# Reading the interface of a minibinder for a histidine phosphatase

The target was a histidine phosphatase family protein from Thermoplasmata, possibly a single domain of it.

Target sequence: MSKNPAVLPVDEWPRKVVRHTITFVRHGQKNGPGFSADLTEKGRRDAYLAGERIRYPLDLVMASPSPRAISTAMAIREGNGSHAKLVIEEQLAEPGLGMYTDFSDAMRAFFLCIRSIIDENRAETIVAATHNYVVEYVAEVFRCRNAEPGLLEGITVNLEDFFQVCESL

Starting binder, 75 residues: MEEKAKEILKEFKEELKKYNGKIKDPKIVKKYIDRIFENTKNEKEFFDKVIELVKEFVDEKYVYYYVKFFTGLYL

The predicted pose of the binder on its target:
Amino acid sequence: MSKNPAVLPVDEWPRKVVRHTITFVRHGQKNGPGFSADLTEKGRRDAYLAGERIRYPLDLVMASPSPRAISTAMAIREGNGSHAKLVIEEQLAEPGLGMYTDFSDAMRAFFLCIRSIIDENRAETIVAATHNYVVEYVAEVFRCRNAEPGLLEGITVNLEDFFQVCESL
Amino acid sequence: MEEKAKEILKEFKEELKKYNGKIKDPKIVKKYIDRIFENTKNEKEFFDKVIELVKEFVDEKYVYYYVKFFTGLYL
Repeated sequence: MSKNPAVLPVDEWPRKVVRHTITFVRHGQKNGPGFSADLTEKGRRDAYLAGERIRYPLDLVMASPSPRAISTAMAIREGNGSHAKLVIEEQLAEPGLGMYTDFSDAMRAFFLCIRSIIDENRAETIVAATHNYVVEYVAEVFRCRNAEPGLLEGITVNLEDFFQVCESL
Repeated sequence: MEEKAKEILKEFKEELKKYNGKIKDPKIVKKYIDRIFENTKNEKEFFDKVIELVKEFVDEKYVYYYVKFFTGLYL
């Protein structure tokens, strides 16, 4: 039986990253407003340290196409020391790709998209760098307290539970 | 800046009529969000204008989710 997942701070969620999990994490500290903003030195260092705290090697890192999310995923991978493939996925920035009036369909498309990537890569230990609203959506789907995640906060979900949710959407 | 943002919202409403309220190209929506971002003074004004924009084409019960989405890309 899966535990109740929670959105956790950066000094806690890395311990939850084990074989057969996926973690959705908000990007680190950014150097300005706008889509093109990248990480500050502190944001990059904090993401690197998060990666060092992950005891299991990552199979896959995913990122929203925003520079700050890509940099977060890369820093986590570097800190972990793994050779995980990086997949840049538009739906980590824009769930549903323009289904703005069909929210439930947009989130269904998002979850099925992520599952497809996991399956195609046969990945077992995944970290996906994304944005606050995506982390909130994942938390809501898994019936966690719906708190707005801070920088580098993340939610780790067992893959079996993730797949079960994908089947029921 | 505030007057320009109001004009941008008026343009969006006219654009929406061209597509019968069904904008299928996300670049169109993002274009207007970009213009609002460049023509508002602060986060509060930007947030308020995005709410106005989103209300034009999103189901009322989902407005805050899409407002968080669009503002989250920039803030």

The target's site combined helices and loops. It offered aromatic surfaces at F35, Y100, F103, Y133 and Y137, acidic groups at E90, E94 and E136, and basic ones at K30 and R68. The binder met it mainly through helices 2 and 4.

Every structure and binding change here was predicted by a computational model, not observed in an experiment. Each mutant was made from, and compared with, the best design so far, called the reference. Substitutions always refer to the binder.

## 1. Positions 30, 68, 73 and 75

K to E at position 30, K to R at 68, L to F at 73 and L to M at 75 were together predicted to bind much worse. The binder's K30 had formed a salt bridge with target E94, so a glutamate there may have brought repulsion. No reliable complex emerged to check this, and the starting design remained the reference.

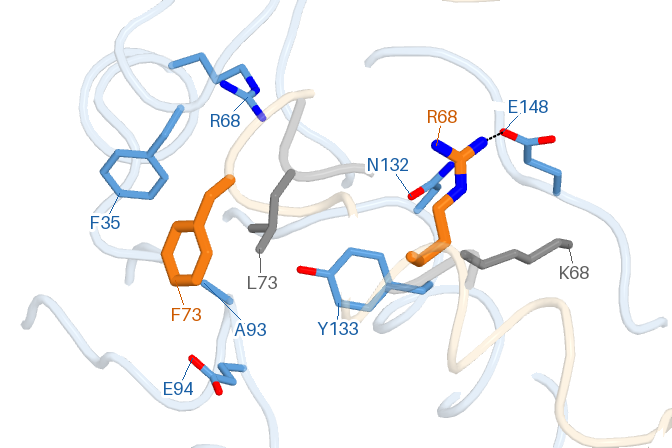
Binder substitutions L to F at 73 and K to R at 68 near target F35, R68 and Y133, with old side chains gray, new ones orange and target residues blue. Only one of the repeated predictions is pictured each time, with dashes for its possible hydrogen bonds; only those that persist from model to model count as bonds in the text.

## 2. Positions 65, 68, 73 and 74

With Y to W at position 65, K to N at 68, L to K at 73 and Y to F at 74, predicted affinity was lower. Asparagine could not reproduce the binder's salt bridge from K68 to target E136, and lysine put a charge where leucine had lain against target F35 and Y133. Either might have hurt, but the mutant's placement was uncertain. It was dropped.

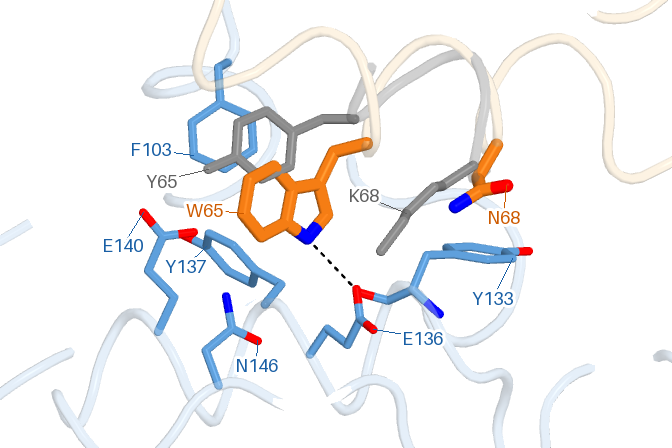
Y to W at 65 and K to N at 68, with target F103, E136 and Y137.

## 3. Positions 57, 66, 69 and 70

F to L at position 57, Y to G at 66, F to I at 69 and F to D at 70 were predicted to weaken binding greatly. Four aromatic rings disappeared, three of which had contacted target Y100, and glycine also tends to destabilize helices. Lost packing was a plausible cause, though no dependable structure showed it. The reference stood.

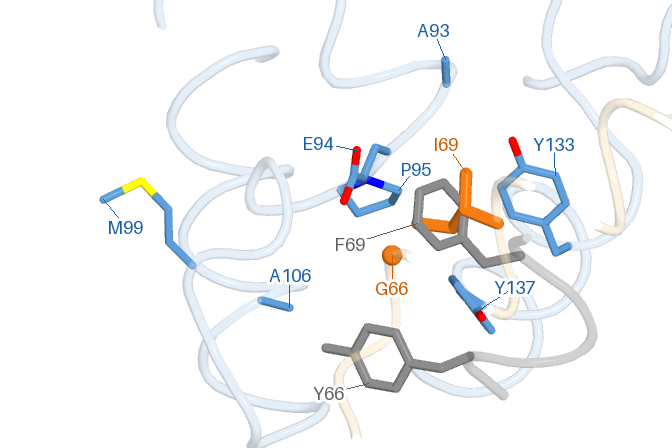
F to I at 69 and Y to G at 66, with target E94, M99 and Y133.

## 4. Positions 26, 66, 73 and 75

The mutant with P to V at position 26, Y to I at 66, L to Y at 73 and L to Q at 75 ranked worse and was discarded. The binder's Y66 had rested against target Y100 and F103, which a shorter, branched isoleucine might cover less well. The new contacts could not be established.

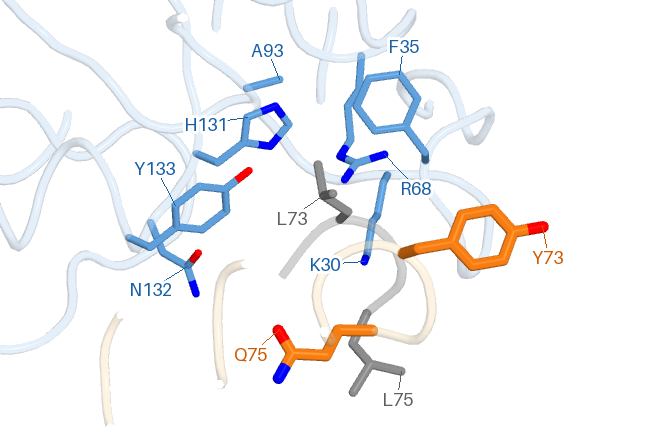
L to Y at 73 and L to Q at 75, with target K30, F35 and Y133.

## 5. Positions 42, 66, 73 and 75

N to K at position 42, Y to F at 66, L to I at 73 and L to E at 75 gave much lower predicted affinity. Phenylalanine removed the hydroxyl that could hydrogen-bond to the backbone of target M99, and glutamate added charge to the binder's tail. Without a trustworthy complex, no single substitution could be blamed, and none was kept.

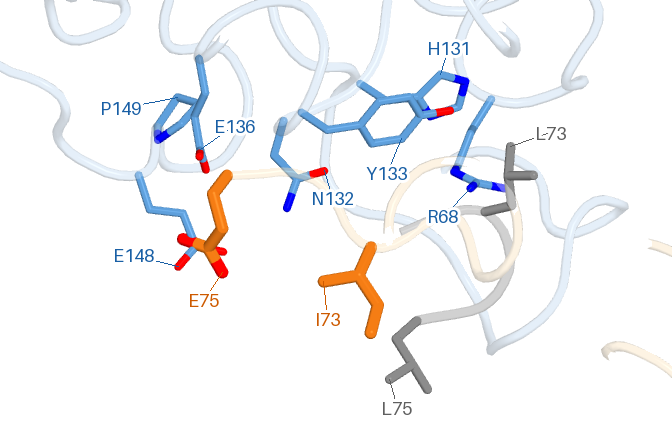
L to E at 75 and L to I at 73, overlaid on the reference pose, with target R68, Y133 and E148.

## 6. Positions 30, 56, 59 and 65

K to R at position 30, E to L at 56, D to P at 59 and Y to F at 65 were predicted to strengthen binding. Arginine, with its broad charged group, bridged both E90 and E94 of the target, where lysine had reached only E94. The new proline contacted target T101, while binder L56 made no lasting contact. Binder F65 kept target F103 but gave up Y137 and a hydrogen bond to E140. The gains may have outweighed these losses, and this mutant became the reference.

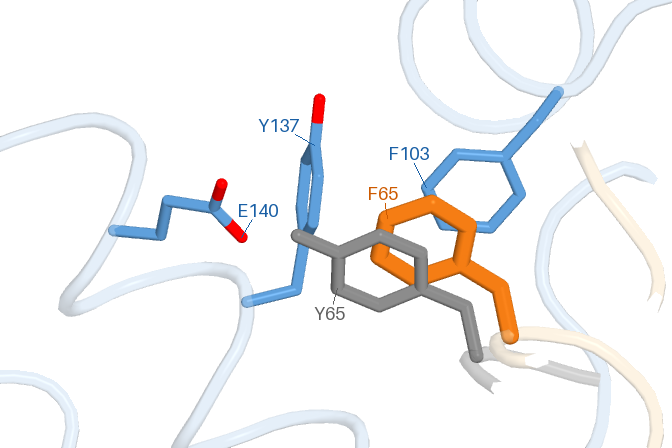
Y to F at 65, with target F103, Y137 and E140.

## 7. Positions 58, 59, 69 and 73

Combining V to A at position 58, P to V at 59, F to Y at 69 and L to I at 73 was predicted to bind far more weakly. The binder's F69 had nestled among target P95, F103 and Y133, where an added hydroxyl might lack room or a partner. The binding mode was unresolved, and the reference stayed.

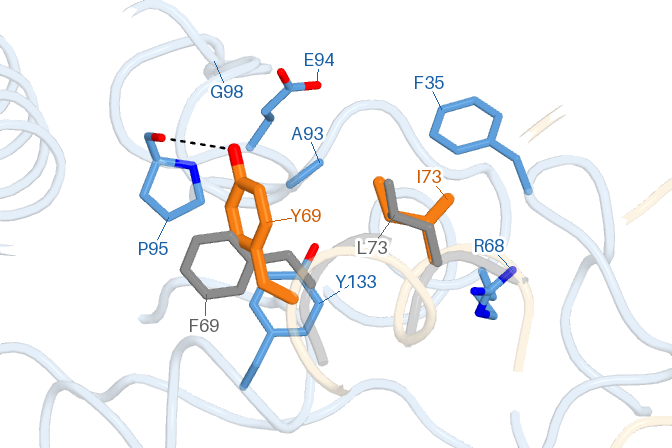
L to I at 73 and F to Y at 69, with target F35, P95 and Y133.

## 8. Positions 62, 66, 67 and 71

Y to V at position 62, Y to F at 66, V to A at 67 and T to V at 71 ranked better, and all were carried forward. Binder F66 lost the hydrogen bond to target M99 but added A106 to its contacts with Y100 and F103. Binder V62 retained only target F103, losing T101 and D102; position 67 made no steady contact, and 71 just grazed target Y133. The binder's F69 also reached target M107, suggesting closer hydrophobic packing. Phenylalanine at 66 had appeared in mutant 5 too, so its companions evidently mattered.

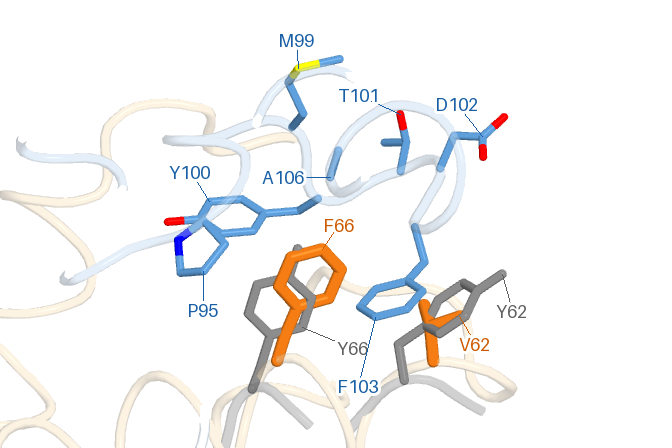
Y to F at 66 and Y to V at 62, with target Y100, F103 and A106.

## 9. Positions 26, 47, 59 and 66

Predicted affinity was far lower after P to D at position 26, F to M at 47, P to K at 59 and F to K at 66. Binder P26 had sat beside target E94 and L97, and binder F66 in a largely nonpolar patch. Charges may have suited neither place, though the model settled on no clear arrangement. The reference was retained.

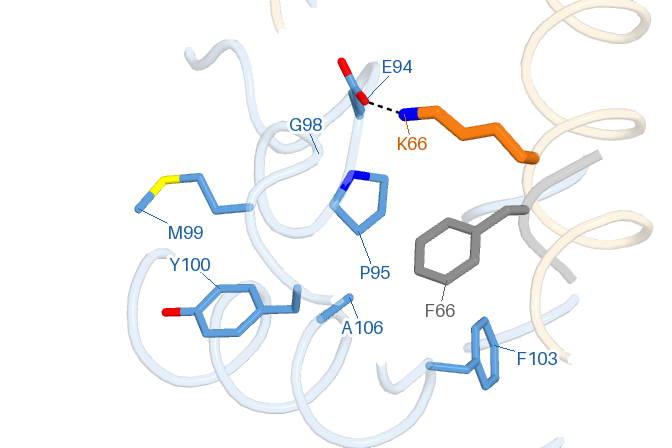
F to K at 66, with target Y100, F103 and A106.

## 10. Positions 24, 47, 68 and 73

K to M at position 24, F to M at 47, K to G at 68 and L to T at 73 ranked far worse and were abandoned. Glycine removed a side chain that had both leaned on target Y133 and paired with E136. Threonine offered less nonpolar surface to target F35, A93 and H131. Both explanations were tentative, as the mutant could not be placed reliably.

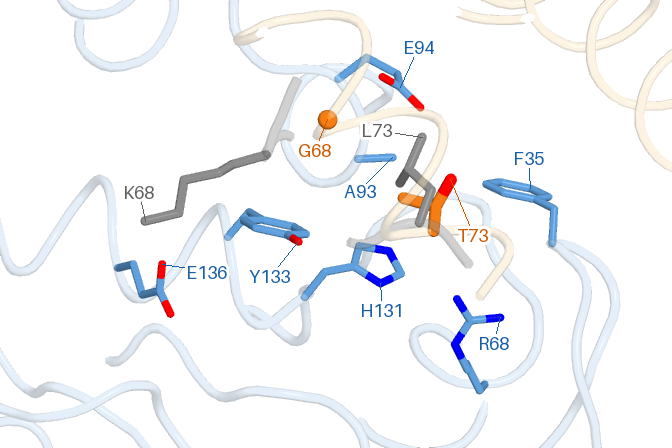
L to T at 73 and K to G at 68, with target F35, Y133 and E136.

## 11. Positions 37, 57, 59 and 70

The set F to Y at position 37, F to E at 57, P to Q at 59 and F to Y at 70 was predicted to bind much worse. All four increased polarity at contact points, most sharply at 57, where an acid replaced a ring touching target Y100. Burying polar groups may have been costly, but no firm structure confirmed it. Nothing was adopted.

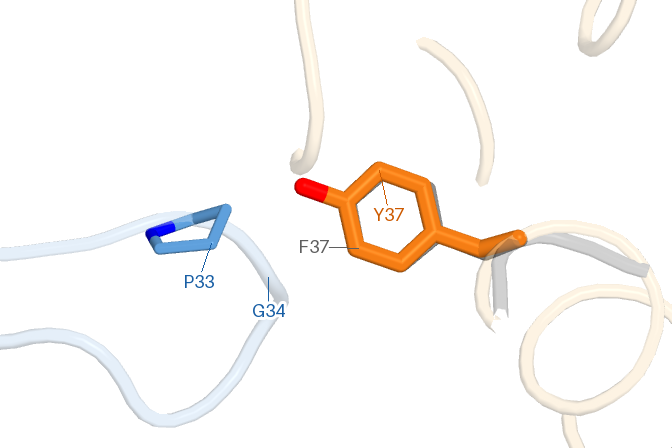
F to Y at 37, overlaid on the reference pose, with target P33 and G34.

## 12. Positions 30, 57, 66 and 72

R to K at position 30, F to L at 57, F to Q at 66 and G to A at 72 were predicted to weaken binding sharply. Two rings beside target Y100 were removed, and a methyl group was added close to target R68 and H131. Lost packing or crowding could have contributed; the new interface was undetermined. The reference held.

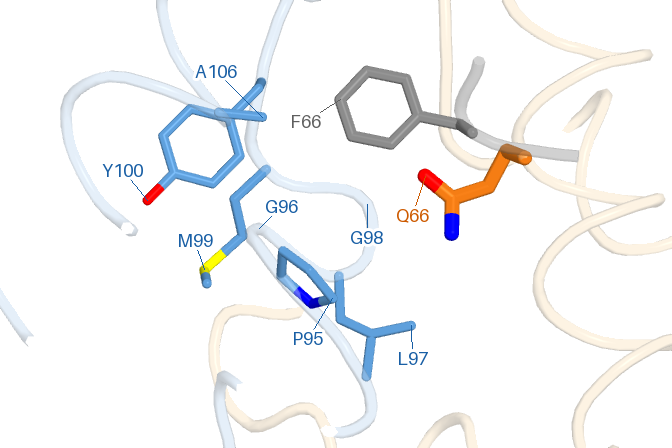
F to Q at 66, with target M99, Y100 and A106.

## 13. Positions 23, 57, 69 and 74

With I to V at position 23, F to Y at 57, F to L at 69 and Y to F at 74, the mutant ranked much worse and was rejected. Binder F69 had touched target P95, F103, M107, Y133, V134 and Y137, whereas leucine reached only Y133. Binder Y57 still met target Y100, and F74 kept its backbone hydrogen bond to target G34, though the one to target K30 was lost. An underfilled pocket at 69 was the likeliest explanation, although that substitution was not isolated.

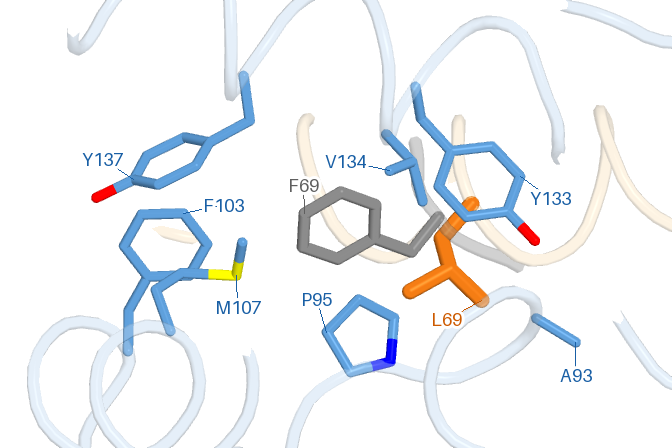
F to L at 69, with target P95, F103, M107 and Y133.

## 14. Positions 58, 66, 73 and 75

V to S at position 58, F to Y at 66, L to I at 73 and L to F at 75 gave far lower predicted affinity. The binder shifted, and its Y66 hydrogen-bonded to the backbone of target P95, G96 and L97 instead of covering Y100, F103 and A106. Binder positions 57 and 58 lost target Y100, and the salt bridge to target E136 broke, while binder I73 preserved leucine's contacts. The new hydrogen bonds apparently did not repay these losses. The reference was unchanged.

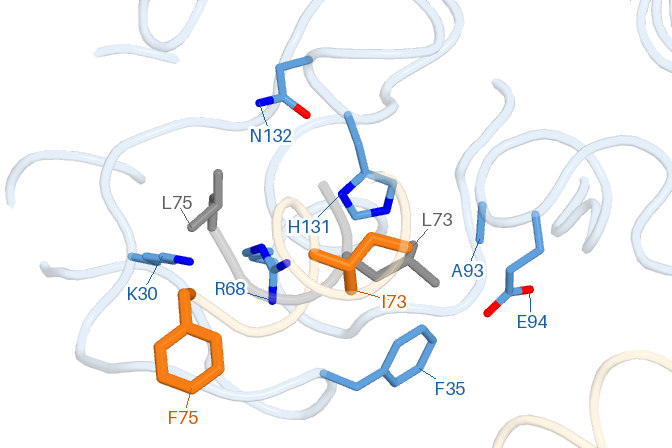
L to I at 73 and L to F at 75, with target K30, F35 and R68.

## 15. Positions 30, 59, 65 and 71

R to E at position 30, P to D at 59, F to Y at 65 and V to S at 71 were predicted to bind far more weakly. As in mutant 1, an acid replaced the binder's positive partner for target E94. Repulsion was again plausible, but the complex was too uncertain to show it, and the mutant was set aside.

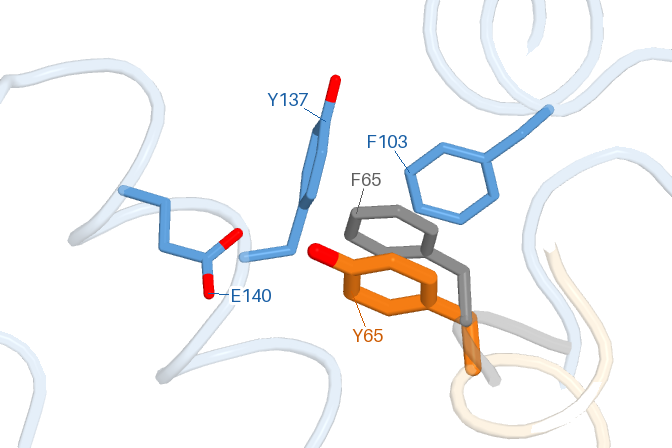
F to Y at 65, with target F103, Y137 and E140.

## 16. Positions 29, 47, 66 and 73

V to G at position 29, F to K at 47, F to W at 66 and L to V at 73 ranked much worse. Glycine removed the side chain facing target Y100, valine shortened the reach toward target F35, and tryptophan may have been too bulky near target A106. No credible pose distinguished these possibilities, and the reference remained.

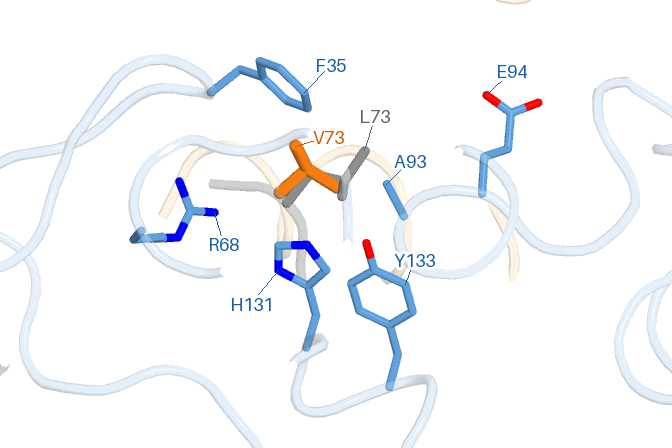
L to V at 73, with target F35, A93 and H131.

## 17. Positions 2, 62, 63 and 70

E to D at position 2, V to Y at 62, V to A at 63 and F to K at 70 were predicted to bind more tightly, making a new reference. Binder K70 exchanged nonpolar contacts with target E94 and Y100 for a salt bridge to E94. The restored tyrosine at 62 covered target T101 and D102 as well as F103. Positions 2 and 63 had no persistent target contact. The added charge pair and wider coverage probably helped, though neither was tested alone.

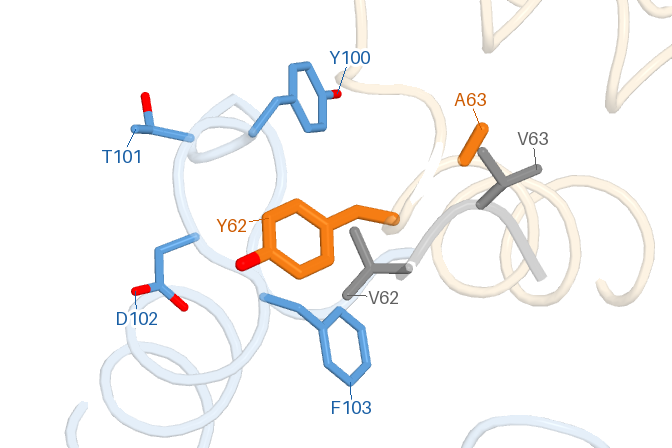
V to Y at 62 and V to A at 63, with target T101, D102 and F103.

## The final design

Mutant 17 was the best overall, with a confidently modelled interface and far higher predicted affinity than the start.

Final binder: MDEKAKEILKEFKEELKKYNGKIKDPKIVRKYIDRIFENTKNEKEFFDKVIELVKLFVPEKYAYFFAKFKVGLYL

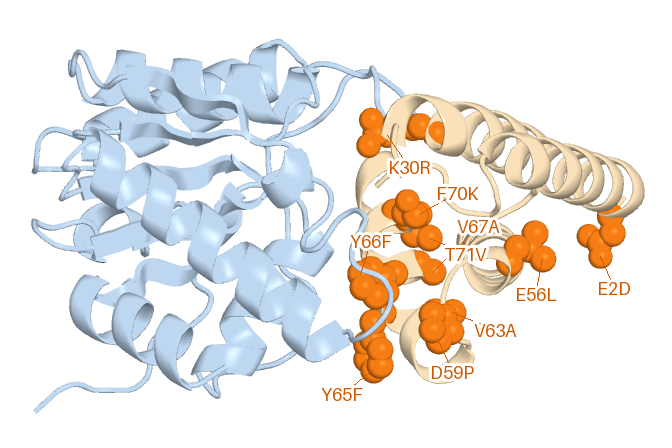
The whole final complex, with the target pale blue, the binder pale orange and side chains differing from the start as orange spheres.

## What this target wants from a binder

The predictions favored a hydrophobic face on the binder's helix 4. Phenylalanine at 69 filled the pocket around target P95, M107 and Y133, while F65 and F66 met target F103. Binder F57, V58 and F66 gathered around target Y100, and L73 lay against target F35, A93 and H131. Position 62 accommodated either valine or tyrosine, with tyrosine covering more surface.

Around this face, the predictions favored positive charge: binder R30 for target E90 and E94, K70 for E94, and K68 for E136. The binder's last residues added hydrogen bonds through their backbone.

Choices to avoid, by the same predictions, were acids at 30 or 70, small or charged residues at 66, and replacements of binder F57, K68, F69 or L73. Because substitutions always came in groups, these preferences are inferences from recurring patterns.